Nanobody substitutions against a Chlorobiaceae SOUL protein

The target was the SOUL heme-binding protein from Chlorobiaceae.

Target sequence: MSGFLLAGCSVVGKRSADEPSFTLQKKDGVFEVRHYGRTVYAETVVDGAYAKTSGVAFSRLAGYIFGKNRAKQKIPMTAPVLQEPVSLKIPMTAPVLQEKKGDGWLMSFVMPDGSRLETLPEPLDPAVKLREAEGRSVAVIGYAGLHSEKNIRKYAGLLKEWIGKKGYRAISEPRAASYDPPWTIPFLRRNEVQIDVE

Starting nanobody, numbered sequentially along the chain: EVQLVESGGGLVQAGGSLRLSCAASGSISNFVILGWYRQAPGKQRVVVASIFSDGYTKYSNSVKGRFTISRDNAKNTVYLQMNSLKPEDTAVYYCWLLSPRGYQYWGQGTQVTVSS

Here is the predicted structure of the unmutated complex.
């Protein structure tokens, strides 16, 4: 047992990130359909191959959640000026999402439950965008193994087949979901491919 | 895999200066964020200064204009130059690094005490 891990961010043998809330609509082994409510993402697109783009994308989004942002709200002139204000740090949630976009890849961080566009701080990096998604049903296939473009393609194929068999209709492209953000300890790792459905 | 060792803390009179160093056991050139946090007695640990991979720096309002974060990739070292020190700056100062794989690394801390 190691007691040196940071409070609220990562611990040995414990989950270090919150997950978006959902209602389970269907479960069939490794397949699920979930309903997610309104969700805000911080996203960036990097042109290039999967292996070459993910580091740049991560750096941009980590910058945003760790302080490359500015508050949207106006500060009243009478508000006290704190001598040592806590830097606004947004908790990173699981999963990190990745999706093929044209000649590149989109990476998305899921903002905490209850986040709204109007209350989240503005990104300082113009390559980082905030996007709000409405409630939606999401088909999911879980898998273990390497988080790779080949596996993403394999499991997206299996998921599309299952969606058709169950009478759902795919309404989005596949996206990979990694629940092992880089500061999550290894045995909490799990992978998914997700597709929005109706 | 990266170990961080802070040095340069100590006792100093108000108005004085200190330079903190954080020596890393490996390369820091590809880290996403390099930073300093501090924890005053009875308080929570808070960010003081950050330097991002693109060179952007951010400071807490309480130290802005007095403290400067910098890095020397050749020496694998992060610095915090602290000028015009105040008794309110008394704290344990911690080096913090975020790797491109998202691992957070913390030093053991170095005590800074500013006497009035």
């Amino acid at each position: 047992m190691s007691g040196f891990l940071l409070a609220g961010c990562s611990v040995v043998g414990k989950r270090s990130a919150d997950e978006p809330s959902f209602t389970l609509q269907k479960k069939d082994g490794v397949f699920e359909v979930r309903h997610y409510g309104r969700t805000v993402y911080a996203e960036t697109v990097v042109d290039g191959a999967y292996a070459k783009t993910s580091g740049v994308a991560f750096s941009r989004l980590a910058g945003y959640i760790f302080g490359k942002n500015r508050a949207k709200q106006k500060i009243p002139m009478t508000a006290p000026v704190l001598q040592e204000p806590v830097s606004l740090k947004i908790p990173m949630t699981a999963p990190v999402l990745q999706e093929k976009k044209g000649d590149g890849w989109l990476m998305s961080f899921v903002m905490p439950d209850g986040s709204r566009l109007e209350t989240l701080p503005e990104p300082l990096d113009p390559a980082v965008k905030l996007r709000e998604a409405e409630g939606r049903s999401v088909a999911v296939i879980g898998y273990a193994g390497l988080h790779s473009e080949k596996n993403i393609r394999k499991y997206a194929g299996l998921l599309k087949e299952w969606i058709g068999k169950k009478g759902y209709r795919a309404i989005s492209e596949p996206r990979a979901a990694s629940y092992d953000p880089p500061w999550t300890i290894p045995f909490l790792r799990r992978n998914e491919v997700q597709i929005d459905v109706e | 895999e990266v170990q961080l060792v802070e040095s340069g803390g100590g006792l100093v009179q108000a108005g004085g200066s200190l330079r903190l160093s954080c020596a890393a056991s490996g390369s820091i050139s590809n880290f996403v964020i390099l930073g300093w946090y501090r924890q005053a007695p009875g308080k929570q640990r808070v960010v003081v200064a950050s330097i991002f991979s693109d060179g952007y720096t951010k400071y807490s309002n309480s130290v802005k204009g007095r403290f400067t974060i910098s890095r020397d990739n050749a020496k694998n070292t992060v610095y915090l130059q602290m000028n015009s020190l105040k008794p309110e700056d008394t704290a344990v100062y911690y080096c913090w690094l975020l790797s491109p794989r998202g691992y957070q690394y913390w030093g053991q801390g170095t005590q800074v005490t500013v006497s009035s």

All structures and binding effects here are model predictions, and experiments might show something different.

Trial 1. L98S/S99L, in the binder's CDR3, gave a large predicted loss against the starting design. L98 had rested against target F66, while S99 only grazed target F58. The variant could not be placed reliably, so its contacts are unknown. Serine would cover an aromatic ring poorly and leucine might crowd position 99, but either could have been responsible.

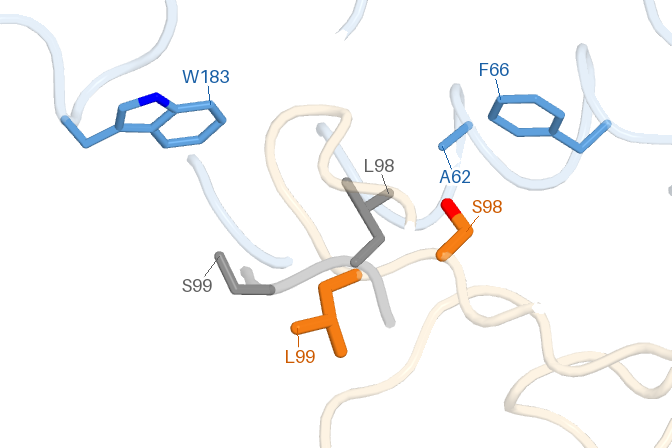
L98S/S99L near target A62, F66 and W183, with old side chains in gray, new ones in orange and target residues in blue. Dashes in these pictures mark polar contacts in a single prediction; a bond that most other predictions lack is treated as absent in the text.

Trial 2. F52Y/K58Y, in CDR2, was strongly disfavored by the calculation. Binder F52 had lain against target G63 and K68, and binder K58 against target G67. No dependable model of the complex emerged. Glycines let side chains approach the backbone closely, possibly leaving little room for an added hydroxyl at 52 or a rigid ring at 58.

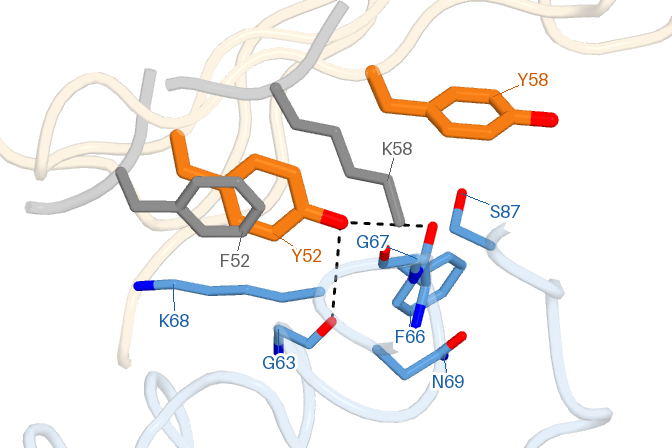
F52Y/K58Y beside target G63, G67 and K68.

Trial 3. F52Y/D54A made the nanobody much less likely to bind, by the model. Besides altering the ring over target G63, it removed the carboxylate with which CDR2's D54 had formed a salt bridge to target K68. The binding position again became uncertain. Tyrosine at 52 was common to this trial and the previous one, but losing the charge pair was also a plausible cause.

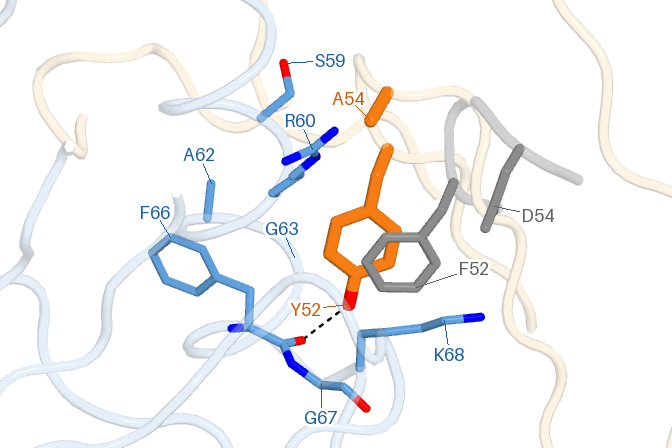
F52Y/D54A near target G63, F66 and K68.

Trial 4. With I33V/G102I, predicted binding was sharply reduced, and the starting design remained the running best. I33 in CDR1 had touched target F66, and G102 in CDR3 had brushed target F58 and W183. The variant had no trustworthy placement. Valine may have fallen short of F66, or a branched isoleucine may have constrained the loop where glycine had left it flexible.

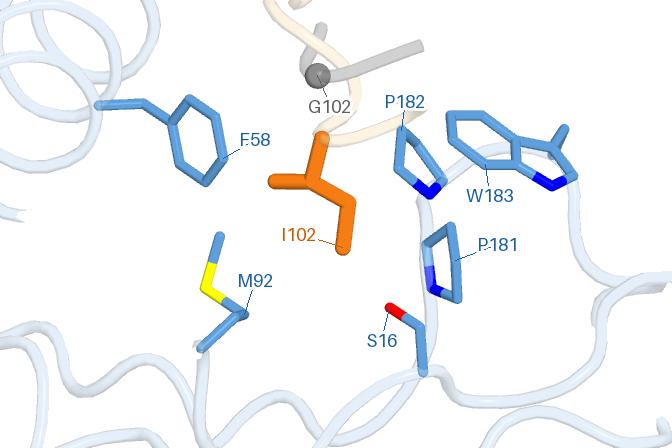
G102I among target F58, M92, P182 and W183.

Trial 5. K58L/P100Q was a predicted gain and became the running best. Binder L58 kept the contact with target G67 that lysine had made. In CDR3, P100 had only skimmed target F58, whereas Q100 lightly touched G55, F58 and S59 along the same helix. The nanobody moved, and its Y103 lost target P182. Leucine may have supplied the nonpolar contact without an unneeded charge, or glutamine may have freed the loop, but their contributions were not separated.

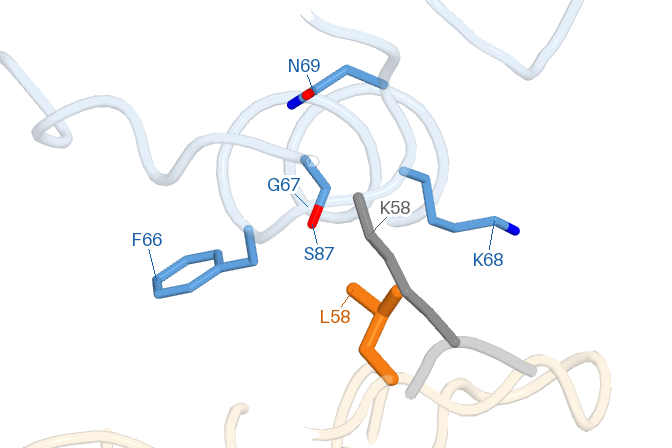
K58L beside target F66, G67 and K68.

Trial 6. R101M/G102N left predicted binding essentially unchanged and was not kept. Binder M101 leaned on target P182 just as R101 did in the running best, suggesting that the contact needed a long side chain more than a charge. N102 reached target M92, where glycine had only grazed target F58, and a repositioning brought binder V32 against F58. The added contacts yielded no net benefit.

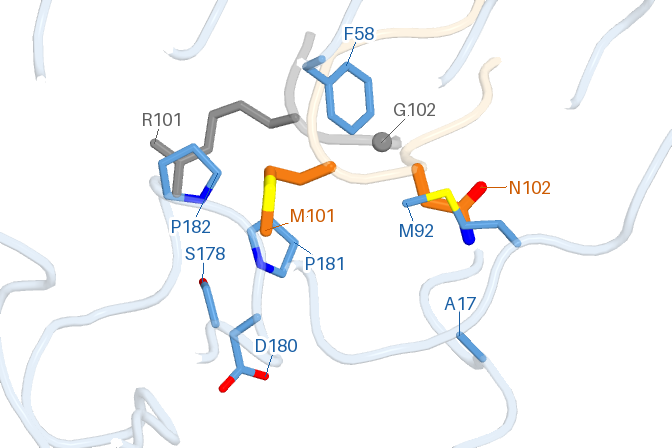
R101M/G102N near target F58, M92 and P182, with the old binder laid onto the new pose.

Trial 7. Q100M/R101K was neither favored nor disfavored by the calculation, so the running best stood. Despite some movement of the nanobody, M100 retained glutamine's light contacts with target G55, F58 and S59, and K101 retained arginine's with target P182. Both positions seemed to tolerate other long, flexible side chains.

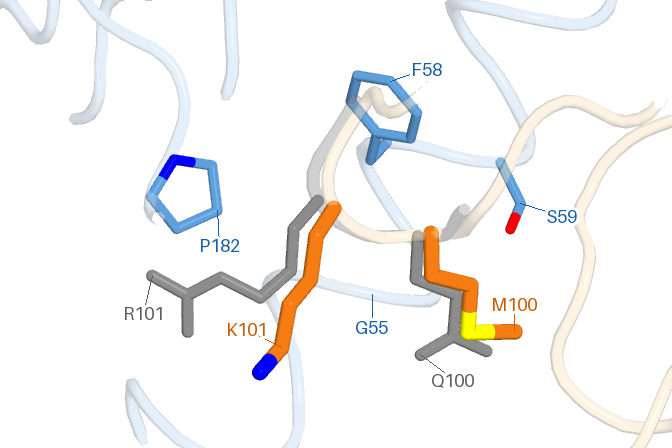
Q100M/R101K alongside target G55, F58, S59 and P182.

Trial 8. F52W/S99V was expected to hurt considerably. Binder W52 met the same target residues as phenylalanine, G63, F66 and K68, and V99 grazed target F58 much as serine had. The binding orientation changed, but the contacts themselves did not explain the loss. The larger indole or the branched valine may have fitted less comfortably.

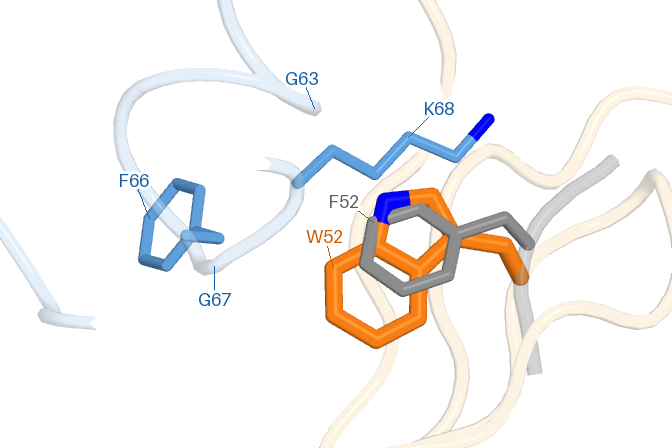
F52W against target G63, F66 and K68.

Trial 9. S99N/G102N improved predicted binding and was carried forward with K58L/P100Q. Binder N99 still made only slight contact with target F58, but N102 settled against that ring, and as the nanobody adjusted, its Y103 recovered target P182. Asparagine can adopt backbone conformations otherwise typical of glycine, so it may have added contact while preserving the loop. Since G102N had brought no gain alongside R101M, its value could have depended on its neighbors.

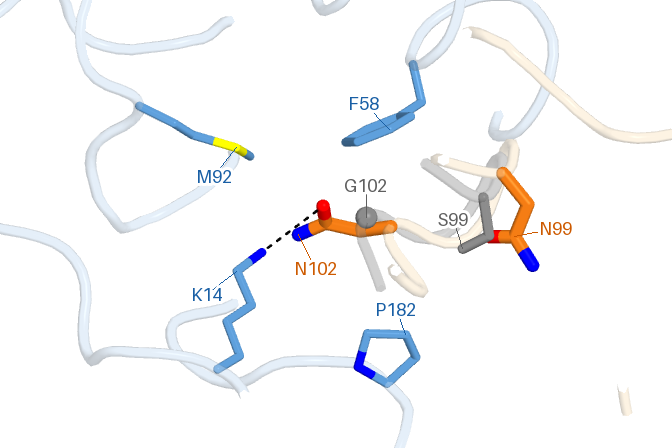
S99N/G102N near target F58, M92 and P182.

Trial 10. Y56F alone produced a large predicted loss. In CDR2, Y56 had touched both K68 and L124 of the target, and phenylalanine kept only K68. The single substitution tied the loss to the tyrosine hydroxyl. No hydrogen bond was identified for that group, so it may have served by extending the side chain toward L124 or by holding the ring in place.

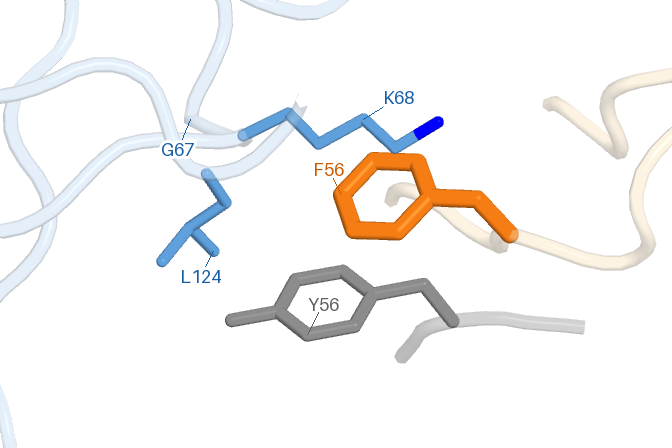
Y56F near target G67, K68 and L124.

Trial 11. The calculation heavily disfavored L58E/Q100Y. Binder E58 exchanged leucine's contact with target G67 for a hydrogen bond to target S87. Y100 spread across target S54, G55 and F58, where glutamine had rested on G55. In the altered orientation, binder V32 gained target F58 and binder N102 gained target M92, but binder Y56 lost target L124. The new contacts perhaps failed to repay the disturbance to CDR2 or the cost of partly burying a carboxylate.

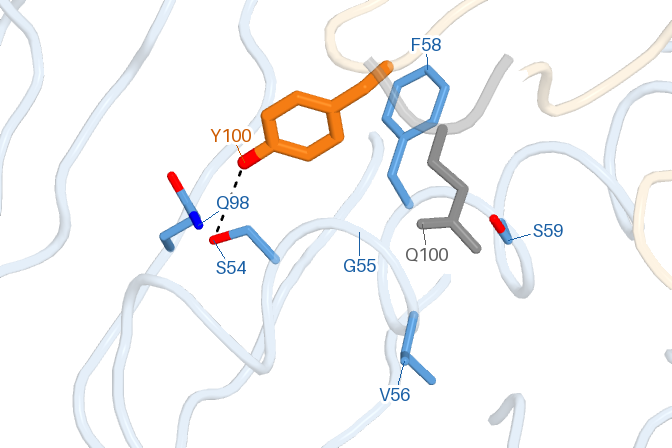
Q100Y beside target S54, G55 and F58.

Trial 12. After D54P/Y103I, the model rated the nanobody far less likely to bind. D54 had paired with target K68, and Y103 in CDR3 had lain against target P182 and W183. The new complex was too uncertain to interpret. Proline removed the charge and would restrict the CDR2 turn, while isoleucine offered less reach and no flat face for the tryptophan, so either could have hurt.

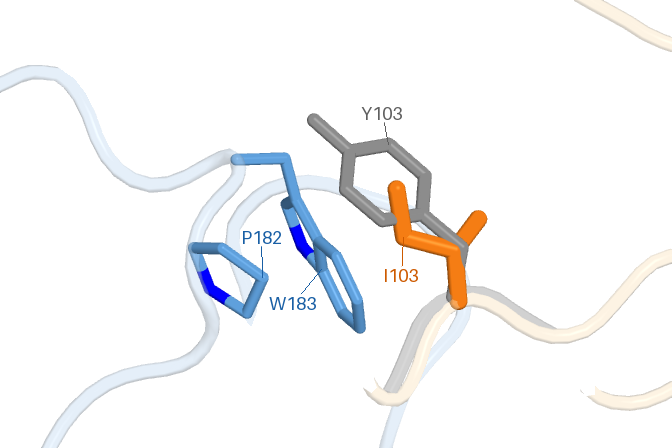
Y103I near target P182 and W183, with the variant laid onto the earlier design's pose.

Trial 13. Y103R was expected to help, and it joined the running best. Binder R103 kept the contact with target W183 but gave up target P182, which binder R101 took over, while binder N102 gained target M92. As the only substitution, it could be credited with the gain. Arginine's flat, charged end suits a tryptophan ring, and its flexibility may have let the neighboring residues settle more closely.

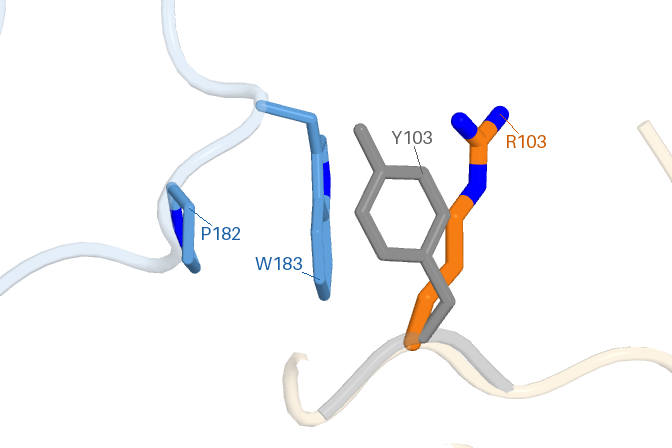
Y103R next to target P182 and W183.

Trial 14. N99R/R103Y greatly reduced predicted binding. Binder R99 only brushed target F58 and W183, and the restored Y103 touched target G13, P181 and W183. The nanobody shifted, bringing its R101 onto target F58, but Y56, Q100 and N102 lost their respective contacts with target L124, G55 and F58. The drop was larger than simply undoing trial 13 would suggest, implying that arginine at 99 carried a cost of its own.

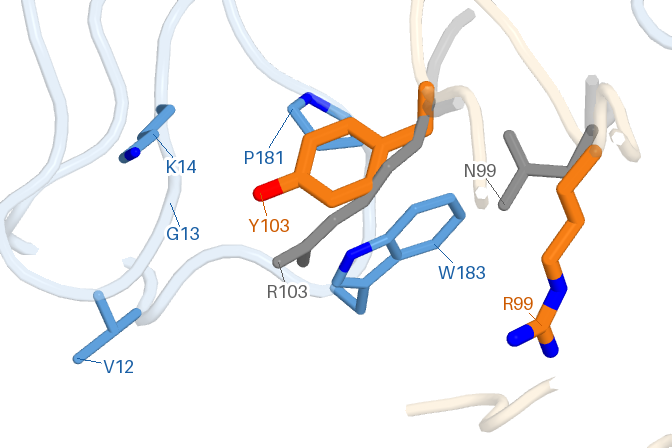
N99R/R103Y near target G13, P181 and W183, with the old binder laid onto the new pose.

Trial 15. F52D/L98M brought a steep predicted loss and was discarded. Binder F52 had covered target G63, F66 and K68, and binder L98 had touched target F58 and F66. The model found no convincing arrangement for the variant. Although aspartate might in principle pair with K68, it put a short, charged group on a largely nonpolar patch. The milder change to methionine could not be judged separately.

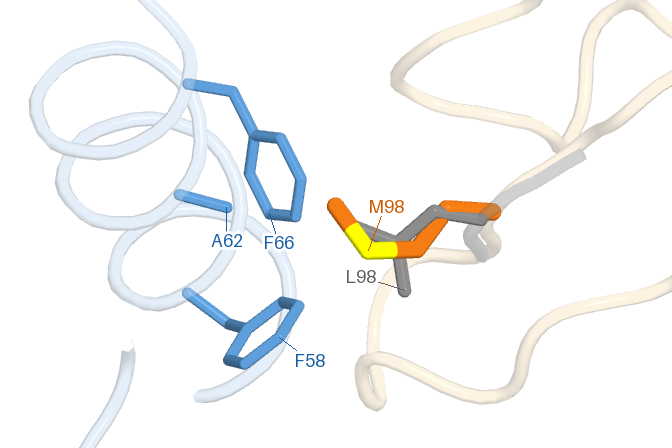
L98M near target F58, A62 and F66, with the variant laid onto the earlier design's pose.

The best design overall came from trial 13 and carried K58L/S99N/P100Q/G102N/Y103R. Its predicted binding was much better than that of the start, and its interface was modelled with confidence.

Final nanobody: EVQLVESGGGLVQAGGSLRLSCAASGSISNFVILGWYRQAPGKQRVVVASIFSDGYTLYSNSVKGRFTISRDNAKNTVYLQMNSLKPEDTAVYYCWLLNQRNRQYWGQGTQVTVSS

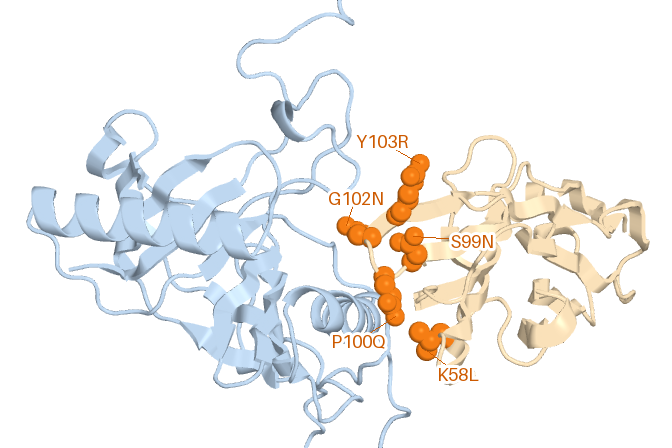
The whole final complex, with the target in pale blue, the binder in pale orange and side chains that differ from the start as orange spheres.

The predictions favored a binder that covered the target helix bearing F58 and F66 with nonpolar side chains. Binder I33, F52, W96 and L98 gathered around F66, with L98 also reaching F58 and V32 resting on target S59. In CDR2, the preferred arrangement was phenylalanine at 52, aspartate at 54 paired with target K68, leucine at 58 over target G67, and tyrosine at 56 reaching target L124.

In CDR3, the calculations favored mostly polar side chains that could also lie against nonpolar surfaces. Binder N99 stayed at the margin, Q100 touched target G55 and hydrogen-bonded to S59, N102 met target F58 and M92, and R103 lay against target W183. Position 101 accepted arginine, lysine or methionine against target P182, and position 100 also tolerated methionine.

The clearest change to avoid was removing the hydroxyl of binder Y56. Large predicted losses also accompanied every replacement of binder F52, D54 or L98, as well as valine at 33, leucine, valine or arginine at 99, tyrosine or glutamate at 58, tyrosine at 100, and isoleucine at 102 or 103, although these all came in paired substitutions and are less certain individually. Extra contacts alone did not ensure a predicted gain, and designs that let binder Y56 slip from target L124 were consistently disfavored.